# A Nanobody on the Strands of Prp

A phenylalanine offers its aromatic ring from a strand of our target, the ribosomal processing cysteine protease Prp from Eubacteriales. Every structure and binding outcome here is a computational prediction, not an assay result.

Target: MIHTVVFRDQEDRVRGFHISGHAGYGQAGEDVVCAAVSMLAINTANAIERLAEDRFSMTADDEKGDMLYSVEGIPSREASLLLEALVLGLEGMADDENYAEYIDLTFQEV

Starting nanobody: QVQLVESGGGLVQPGGSLRLSCAASGITSKYLVMGWYRQAPGKQRELVARSLTDRSAEYADSVKGRFTISRDNDKSTVYLQMNSLKPEDTAVYYCNIESYDLDEFSTEESWGQGTQVTVSS

Computed backbone of the complex, before any changes:
């Protein structure tokens, strides 16, 4: 099971995310979801770095399969859009009958 | 800063149950990952269970279906219900809290003193 937590502030802006459960090989369905979530998360981090001016932090623990990402302060328009695109992708997987058993998605107010 | 106090350990027969508790004080963070790790003599500390939110938890394969993590955010307390205990569950169990601070871009870990669980006939 891949666990995804999305951070939203009191004005419902996405501030970052925490992904856990990427610790090595799983069943084929879990491997597909793990790869999709990883690609989504890494691409979002790279896109914010290249297409936005926000300061950010990303920490990864390869042994736990953890990735923790956040932007500093109020996100720019560009970073907000890219983070909402990430949420759209995660919601799509969590709502899909074929993938829902391998991923959960929760929201944490920060 | 954050202080953790575990309780609920002890000696139990195989097939028995125990419920561990960990009370936390000094919490200032809005995002807490609360968990239980264990360490048997001569072995590395290993994850048992992590509660990411009140609706999201991960478990070690060896305890799935037997152990349940839960939390009470109002009391800043995390619990581990351990059912169908086996001799290989014998270890010191440590409470762990990961505190996330978005403003300082940091994660801070806090550890309890540990509570002994012994499964023996």
């Amino acid at each position: 099971m891949i666990h995804t937590v999305v951070f939203r502030d009191q004005e419902d802006r996405v501030r970052g995310f925490h992904i856990s459960g990427h610790a090595g090989y799983g069943q084929a369905g879990e491997d597909v979801v793990c790869a999709a979530v990883s690609m989504l998360a890494i691409n979002t981090a790279n896109a914010i770095e290249r297409l936005a001016e926000d300061r950010f932090s990303m920490t990864a623990d390869d042994e736990k399969g953890d990735m923790l990402y956040s932007v500093e302060g109020i996100p720019s328009r560009e970073a907000s859009l890219l983070l909402e695109a990430l949420v759209l992708g995660l919601e799509g997987m969590a709502d899909d009958e074929n993938y829902a058993e391998y991923i959960d998605l929760t929201f944490q107010e920060v | 800063q954050v202080q953790l106090v575990e309780s609920g350990g002890g000696l139990v027969q195989p097939g028995g149950s125990l419920r561990l508790s960990c009370a936390a004080s000094g919490i200032t963070s809005k995002y807490l990952v609360m968990g239980w790790y264990r360490q048997a003599p001569g072995k590395q500390r290993e994850l048992v269970a992590r509660s990411l939110t009140d609706r999201s938890a991960e478990y070690a394969d060896s305890v799935k279906g037997r152990f349940t993590i839960s939390r009470d955010n109002d009391k800043s307390t995390v619990y581990l219900q351990m059912n169908s205990l086996k001799p290989e569950d014998t270890a010191v169990y440590y409470c762990n809290i990961e505190s996330y601070d978005l403003d300082e871009f940091s994660t801070e870990e806090s550890w309890g003193q540990g509570t002994q669980v012994t499964v023996s006939s």

That ring is the target's Phe7. Numbering is sequential along each chain, not by an antibody scheme. All mutations are in the binder, and each mutant is compared with the baseline, the best design so far.

## The binder's loops across the strands

Q: Val33 grazes target His18, Arg50 bonds with target Ser20 and Asp66, and Leu102 lies against target Phe7 and Val110. What follows from Val33 to Ala, Arg50 to Tyr and Leu102 to Lys?

A: They are predicted to impair binding severely, leaving no reliable placement. Losing the Asp66 salt bridge and charging a hydrophobic contact may both contribute.

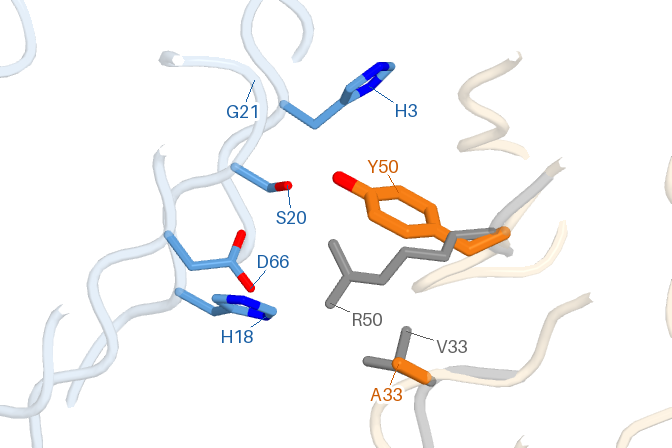
Arg50 to Tyr and Val33 to Ala, overlaid on the earlier pose near target His18, Ser20 and Asp66 (old side chains gray, new orange, target blue). In every panel, a dashed line is a polar contact in that particular model; the text follows the consensus of the predictions, so the two can differ.

Q: Lys30 meets target Val110 and, through its backbone, Gln108; Tyr100 rests on target Leu68. What about Lys30 to Asp with Tyr100 to Asn?

A: This mutant is predicted to improve binding and becomes the baseline. Asp30 only brushes Val110, Asn100 keeps Leu68, and binder Tyr31 trades Gln108 for Leu68. The contacts offer no clear explanation.

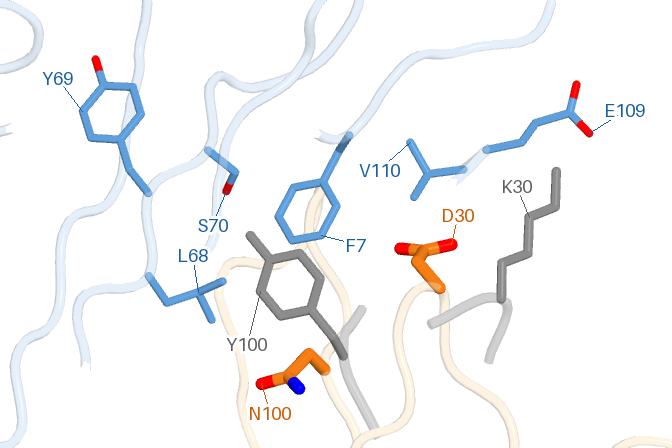
Lys30 to Asp and Tyr100 to Asn, with target Leu68 and Val110.

Q: Arg55 skims target Thr106, and Glu104 has no steady partner. Do Arg55 to Glu and Glu104 to Gly matter?

A: Predicted binding is greatly impaired, with no dependable pose. Such sparse contacts do not explain why.

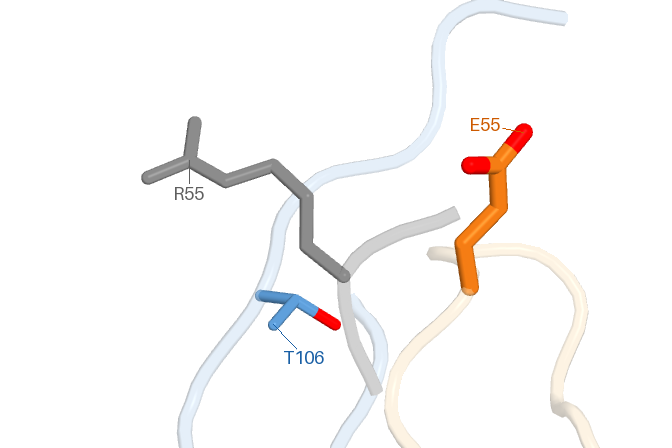
Arg55 to Glu, overlaid on the earlier pose beside target Thr106.

## CDR3 and the surface around target Phe7

Q: Asn100 touches target Leu68; Leu102 contacts target Phe7 and Val110 and makes a backbone hydrogen bond to Ser70. How do Asn100 to Tyr and Leu102 to Ile fare?

A: The pair is predicted to impair binding sharply. The pose shifts, both residues meet Phe7, and their Leu68 and Val110 contacts and backbone bond disappear, suggesting a poorly seated loop.

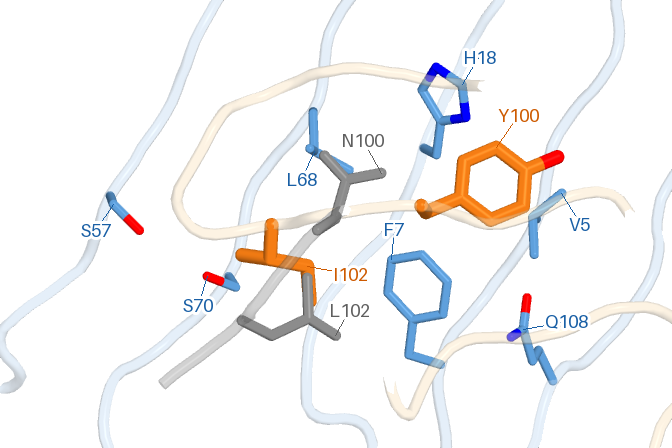
Leu102 to Ile and Asn100 to Tyr, with target Phe7, Leu68 and Ser70.

Q: Phe105 covers target Arg55, Phe56, Ser57, Val71 and Glu72. Suppose Phe105 to Leu joins Leu102 to Ile, at target Phe7, and binder Arg55 to Glu, near target Thr106?

A: Modelled binding is heavily impaired, and no convincing complex forms. No single mutation can be blamed.

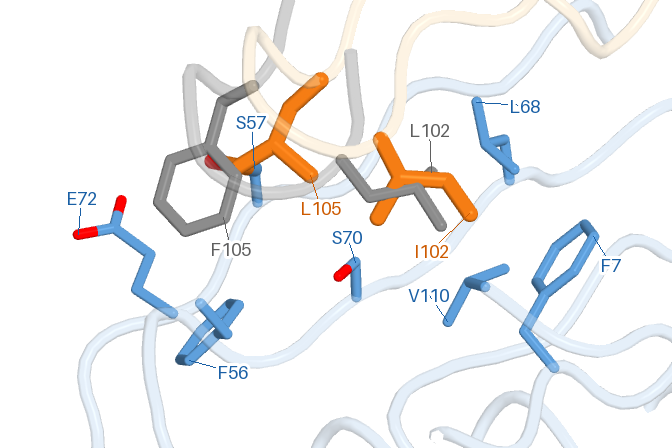
Phe105 to Leu and Leu102 to Ile, with target Phe7, Phe56 and Glu72.

Q: With Phe105 on that same patch and Thr107 grazing target Leu68, what do Phe105 to Val and Thr107 to Ile do?

A: They are predicted to impair binding greatly. Ile107 reaches target Thr59, but Val105 retains only Ser57, so valine may be too short.

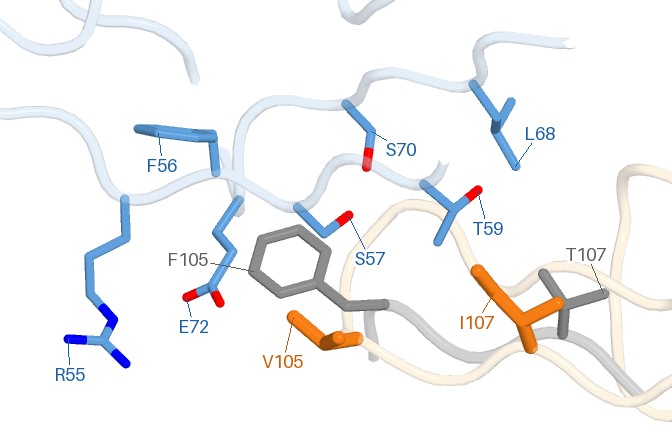
Phe105 to Val and Thr107 to Ile, with target Ser57 and Thr59.

## The salt bridges and CDR2

Q: Asp30 brushes target Val110, while Arg50 and Glu109 form salt bridges with target Asp66 and Lys64, respectively. What of Asp30 to Glu, Arg50 to Tyr and Glu109 to Ala?

A: Predicted binding is severely impaired, without a trustworthy pose. Removing those salt bridges is a plausible cause.

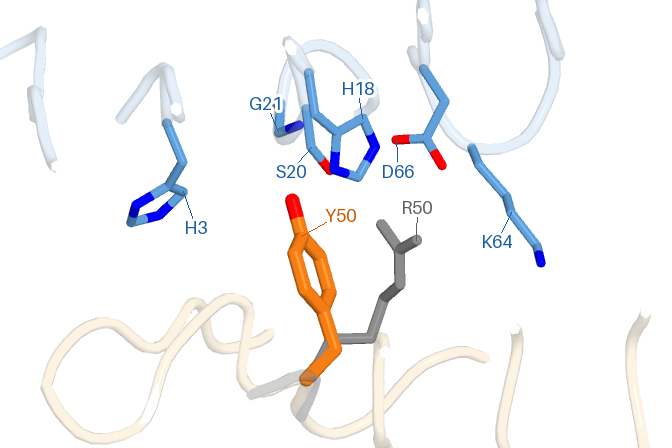
Arg50 to Tyr, overlaid on the earlier pose near target Ser20 and Asp66.

Q: Leu52 and Thr53 lean on target Val5, Leu52 also on His3, and Arg55 skims target Thr106. How about Leu52 to Ile, Thr53 to Ile and Arg55 to Leu?

A: Together they are predicted to impair binding strongly, and placement becomes uncertain. Perhaps shape matters more here than added hydrophobicity.

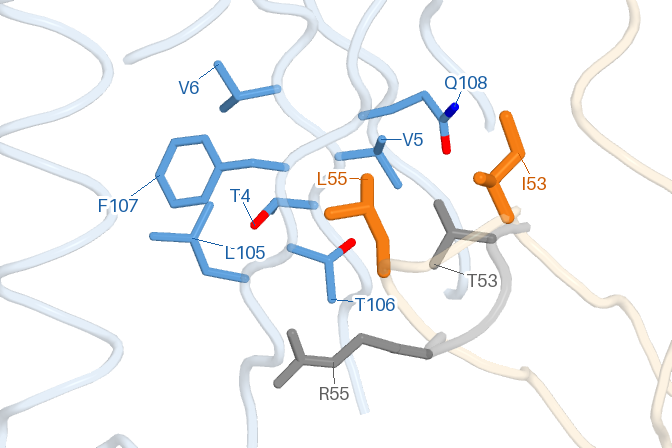
Thr53 to Ile and Arg55 to Leu, overlaid on the earlier pose near target Val5 and Thr106.

## From target His3 across to Ser70

Q: Glu58 touches target His3 and hydrogen-bonds to Ser20. What if Glu58 to Ser accompanies Asn100 to Tyr, at target Leu68, and Leu102 to Ile, at target Phe7?

A: The combination is predicted to improve binding and is carried forward. Ser58 keeps His3; Tyr100 meets Phe7 and Leu68 and hydrogen-bonds to target Ser70; Ile102 contacts target Phe7, Ser70 and Val110. Only Ser58 distinguishes this from the earlier Tyr100 and Ile102 mutant, so the shorter, uncharged side chain may let that pair settle.

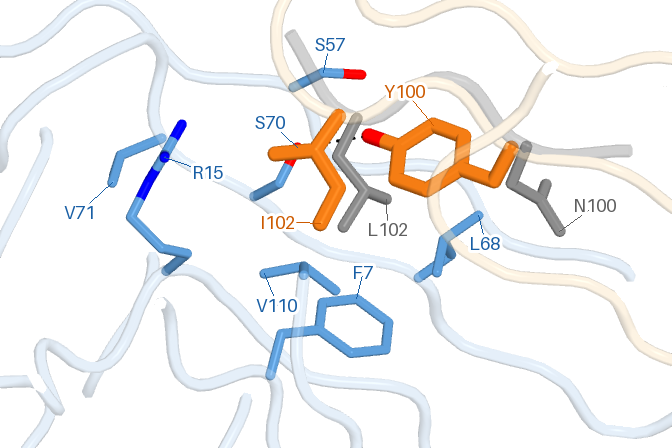
Leu102 to Ile and Asn100 to Tyr, with target Phe7, Ser70 and Val110.

Q: Ala57 grazes target His3, Glu104 lacks a partner, and Phe105 still covers the patch around target Phe56. What happens with Ala57 to Leu, Glu104 to Gly and Phe105 to Leu?

A: Predicted binding improves, and all three enter the baseline. Leu57 and Gly104 make only light contact, but Leu105 lies along target Ser57, Met58, Leu68, Tyr69 and Ser70. Binder Ile102 gains a backbone bond to Ser70 as Tyr100 loses its own bond there. Glycine's flexibility may help the leucine relocate.

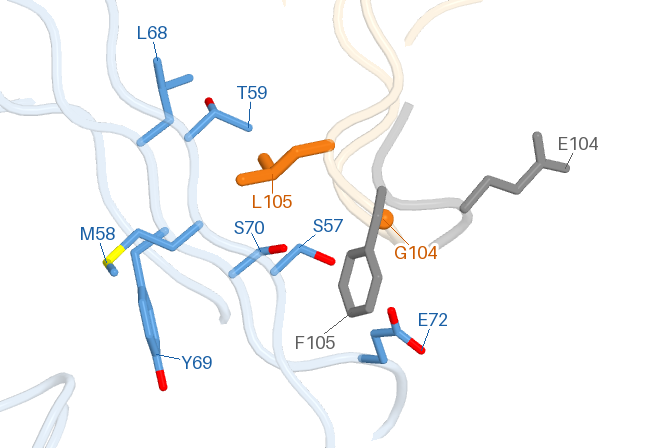
Phe105 to Leu and Glu104 to Gly, with target Met58, Tyr69 and Ser70.

Q: Arg50 bonds with target Ser20 and Asp66, though it sits near the positive Lys64; Ser58 touches target His3. Where do Arg50 to Asn and Ser58 to Ala lead?

A: They are predicted to impair binding badly. The pose shifts and neither residue holds a steady contact; asparagine probably lacks the reach and charge for Asp66.

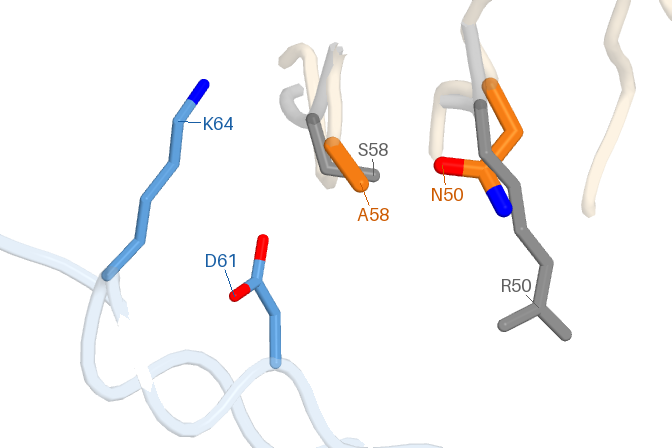
Arg50 to Asn and Ser58 to Ala near target Asp61 and Lys64, with the old binder overlaid on the new pose.

Q: Leu57 brushes target His3, Ile102 presses against target Phe7 and Val110, and Gly104 skims target Ser57, Ser70 and Glu72. What about Leu57 to Pro, Ile102 to Glu and Gly104 to Ser?

A: Computed binding is greatly impaired, with no settled arrangement. A carboxylate probably suits the hydrophobic patch poorly, and proline may distort CDR2.

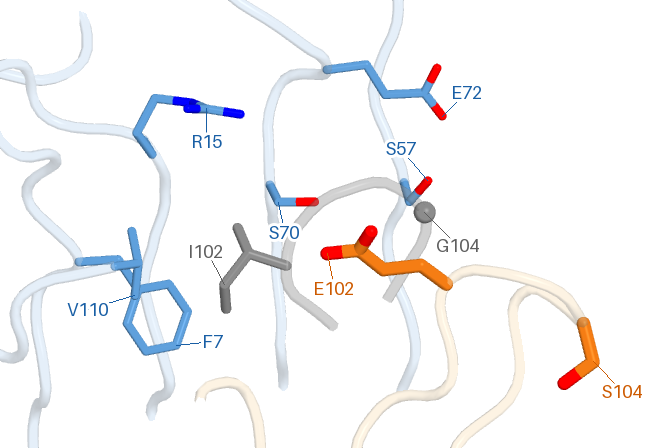
Ile102 to Glu and Gly104 to Ser, overlaid on the earlier pose near target Phe7 and Ser70.

## Around the target's histidines

Q: Ser56 hydrogen-bonds to target His3, while Val33 and Asn96 graze target His18 and Lys64, respectively. How do Val33 to Tyr, Ser56 to Trp and Asn96 to Asp fare?

A: This mutant is predicted to impair binding severely and cannot be placed reliably. The large rings may crowd the interface.

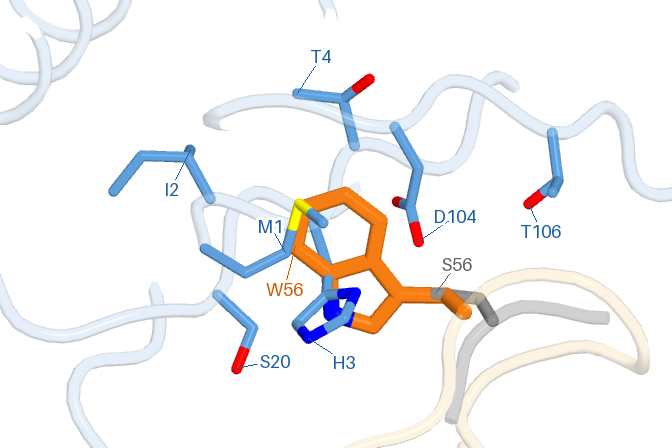
Ser56 to Trp, overlaid on the earlier pose near target His3 and Asp104.

Q: Tyr31 nestles among target Val5, Phe7, His18 and Gln108, hydrogen-bonding to His18; Leu57 brushes target His3. What comes of Tyr31 to Phe and Leu57 to Ser?

A: Predicted binding is sharply impaired. Ser57 still brushes His3, but Phe31 loses the hydrogen bond and Gln108, and binder Leu52 leaves Val5 and His18. The missing hydroxyl is a likely, though unisolated, cause.

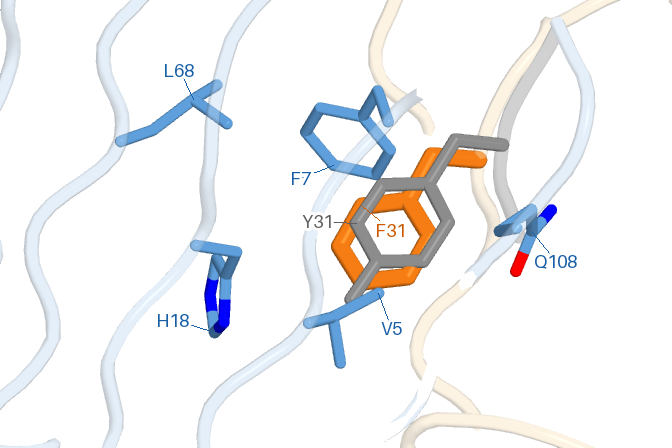
Tyr31 to Phe, with target Val5, Phe7, His18 and Gln108.

Q: Arg55 skims target Asp104 and Thr106, Ser56 bonds to target His3, and Leu105 lies by target Met58 and Tyr69. What do Arg55 to Ile, Ser56 to Asp and Leu105 to Phe bring?

A: They are predicted to impair binding greatly, although Ile55 and Asp56 both engage Thr106. Asp56 may be repelled by the nearby Asp104, and Phe105 returns to the patch around target Phe56.

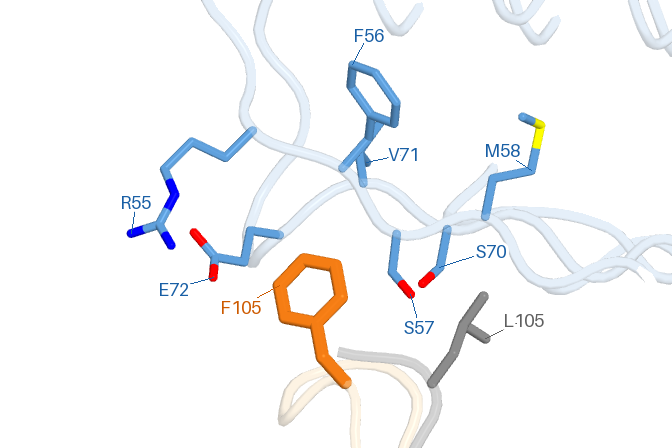
Leu105 to Phe, with target Phe56, Ser57 and Glu72.

Q: Tyr31 bonds to target His18, Arg50 pairs with target Asp66, and Leu105 rests by target Tyr69. What follows from Tyr31 to Phe, Arg50 to Thr and Leu105 to Thr?

A: Modelled binding is severely impaired, and no credible pose emerges. Losses of hydrogen bonding, charge pairing and hydrophobic surface probably add up.

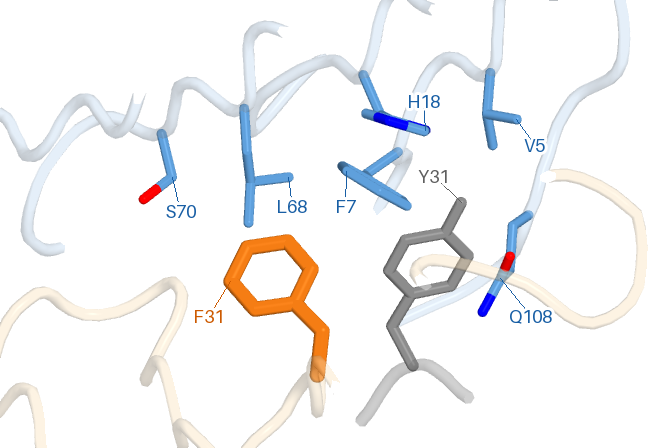
Tyr31 to Phe, with target Phe7 and His18.

## The whole interface

The best design carries Lys30 to Asp, Ala57 to Leu, Glu58 to Ser, Leu102 to Ile, Glu104 to Gly and Phe105 to Leu, with Tyr100 restored. It is predicted to bind far better than the start, through a confidently modelled interface.

Final nanobody: QVQLVESGGGLVQPGGSLRLSCAASGITSDYLVMGWYRQAPGKQRELVARSLTDRSLSYADSVKGRFTISRDNDKSTVYLQMNSLKPEDTAVYYCNIESYDIDGLSTEESWGQGTQVTVSS

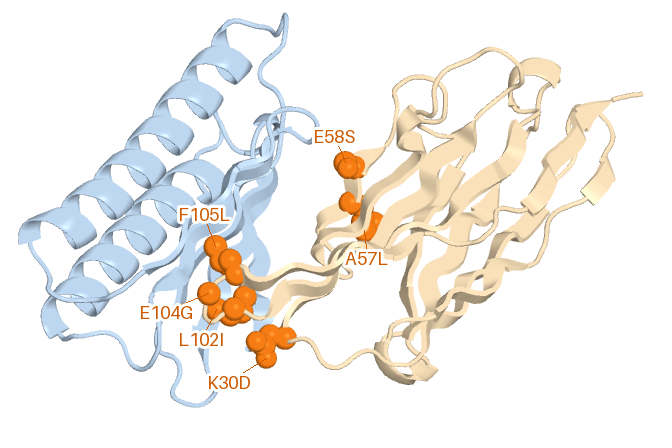
The final complex, with the target pale blue, the binder pale orange and side chains that differ from the start as orange spheres.

The predictions favor tyrosine at binder position 31, its ring against target Val5 and Phe7 and its hydrogen bond to His18. They favor Arg50 for target Ser20 and Asp66, with binder Glu98 and Glu109 facing target Lys64. CDR2 keeps Leu52 and Thr53 over target Val5 and small serines at 56 and 58 beside target His3. In CDR3, they favor an aliphatic residue at 102 against target Phe7 and Val110, and Leu105, accompanied by Gly104, along target Met58 and Tyr69.

Because mutations came in groups, the cautions are inferences: avoid charge at binder position 102, short side chains at 105, bulk or negative charge at 56, and replacing Tyr31, Arg50 or even the lightly engaged Arg55.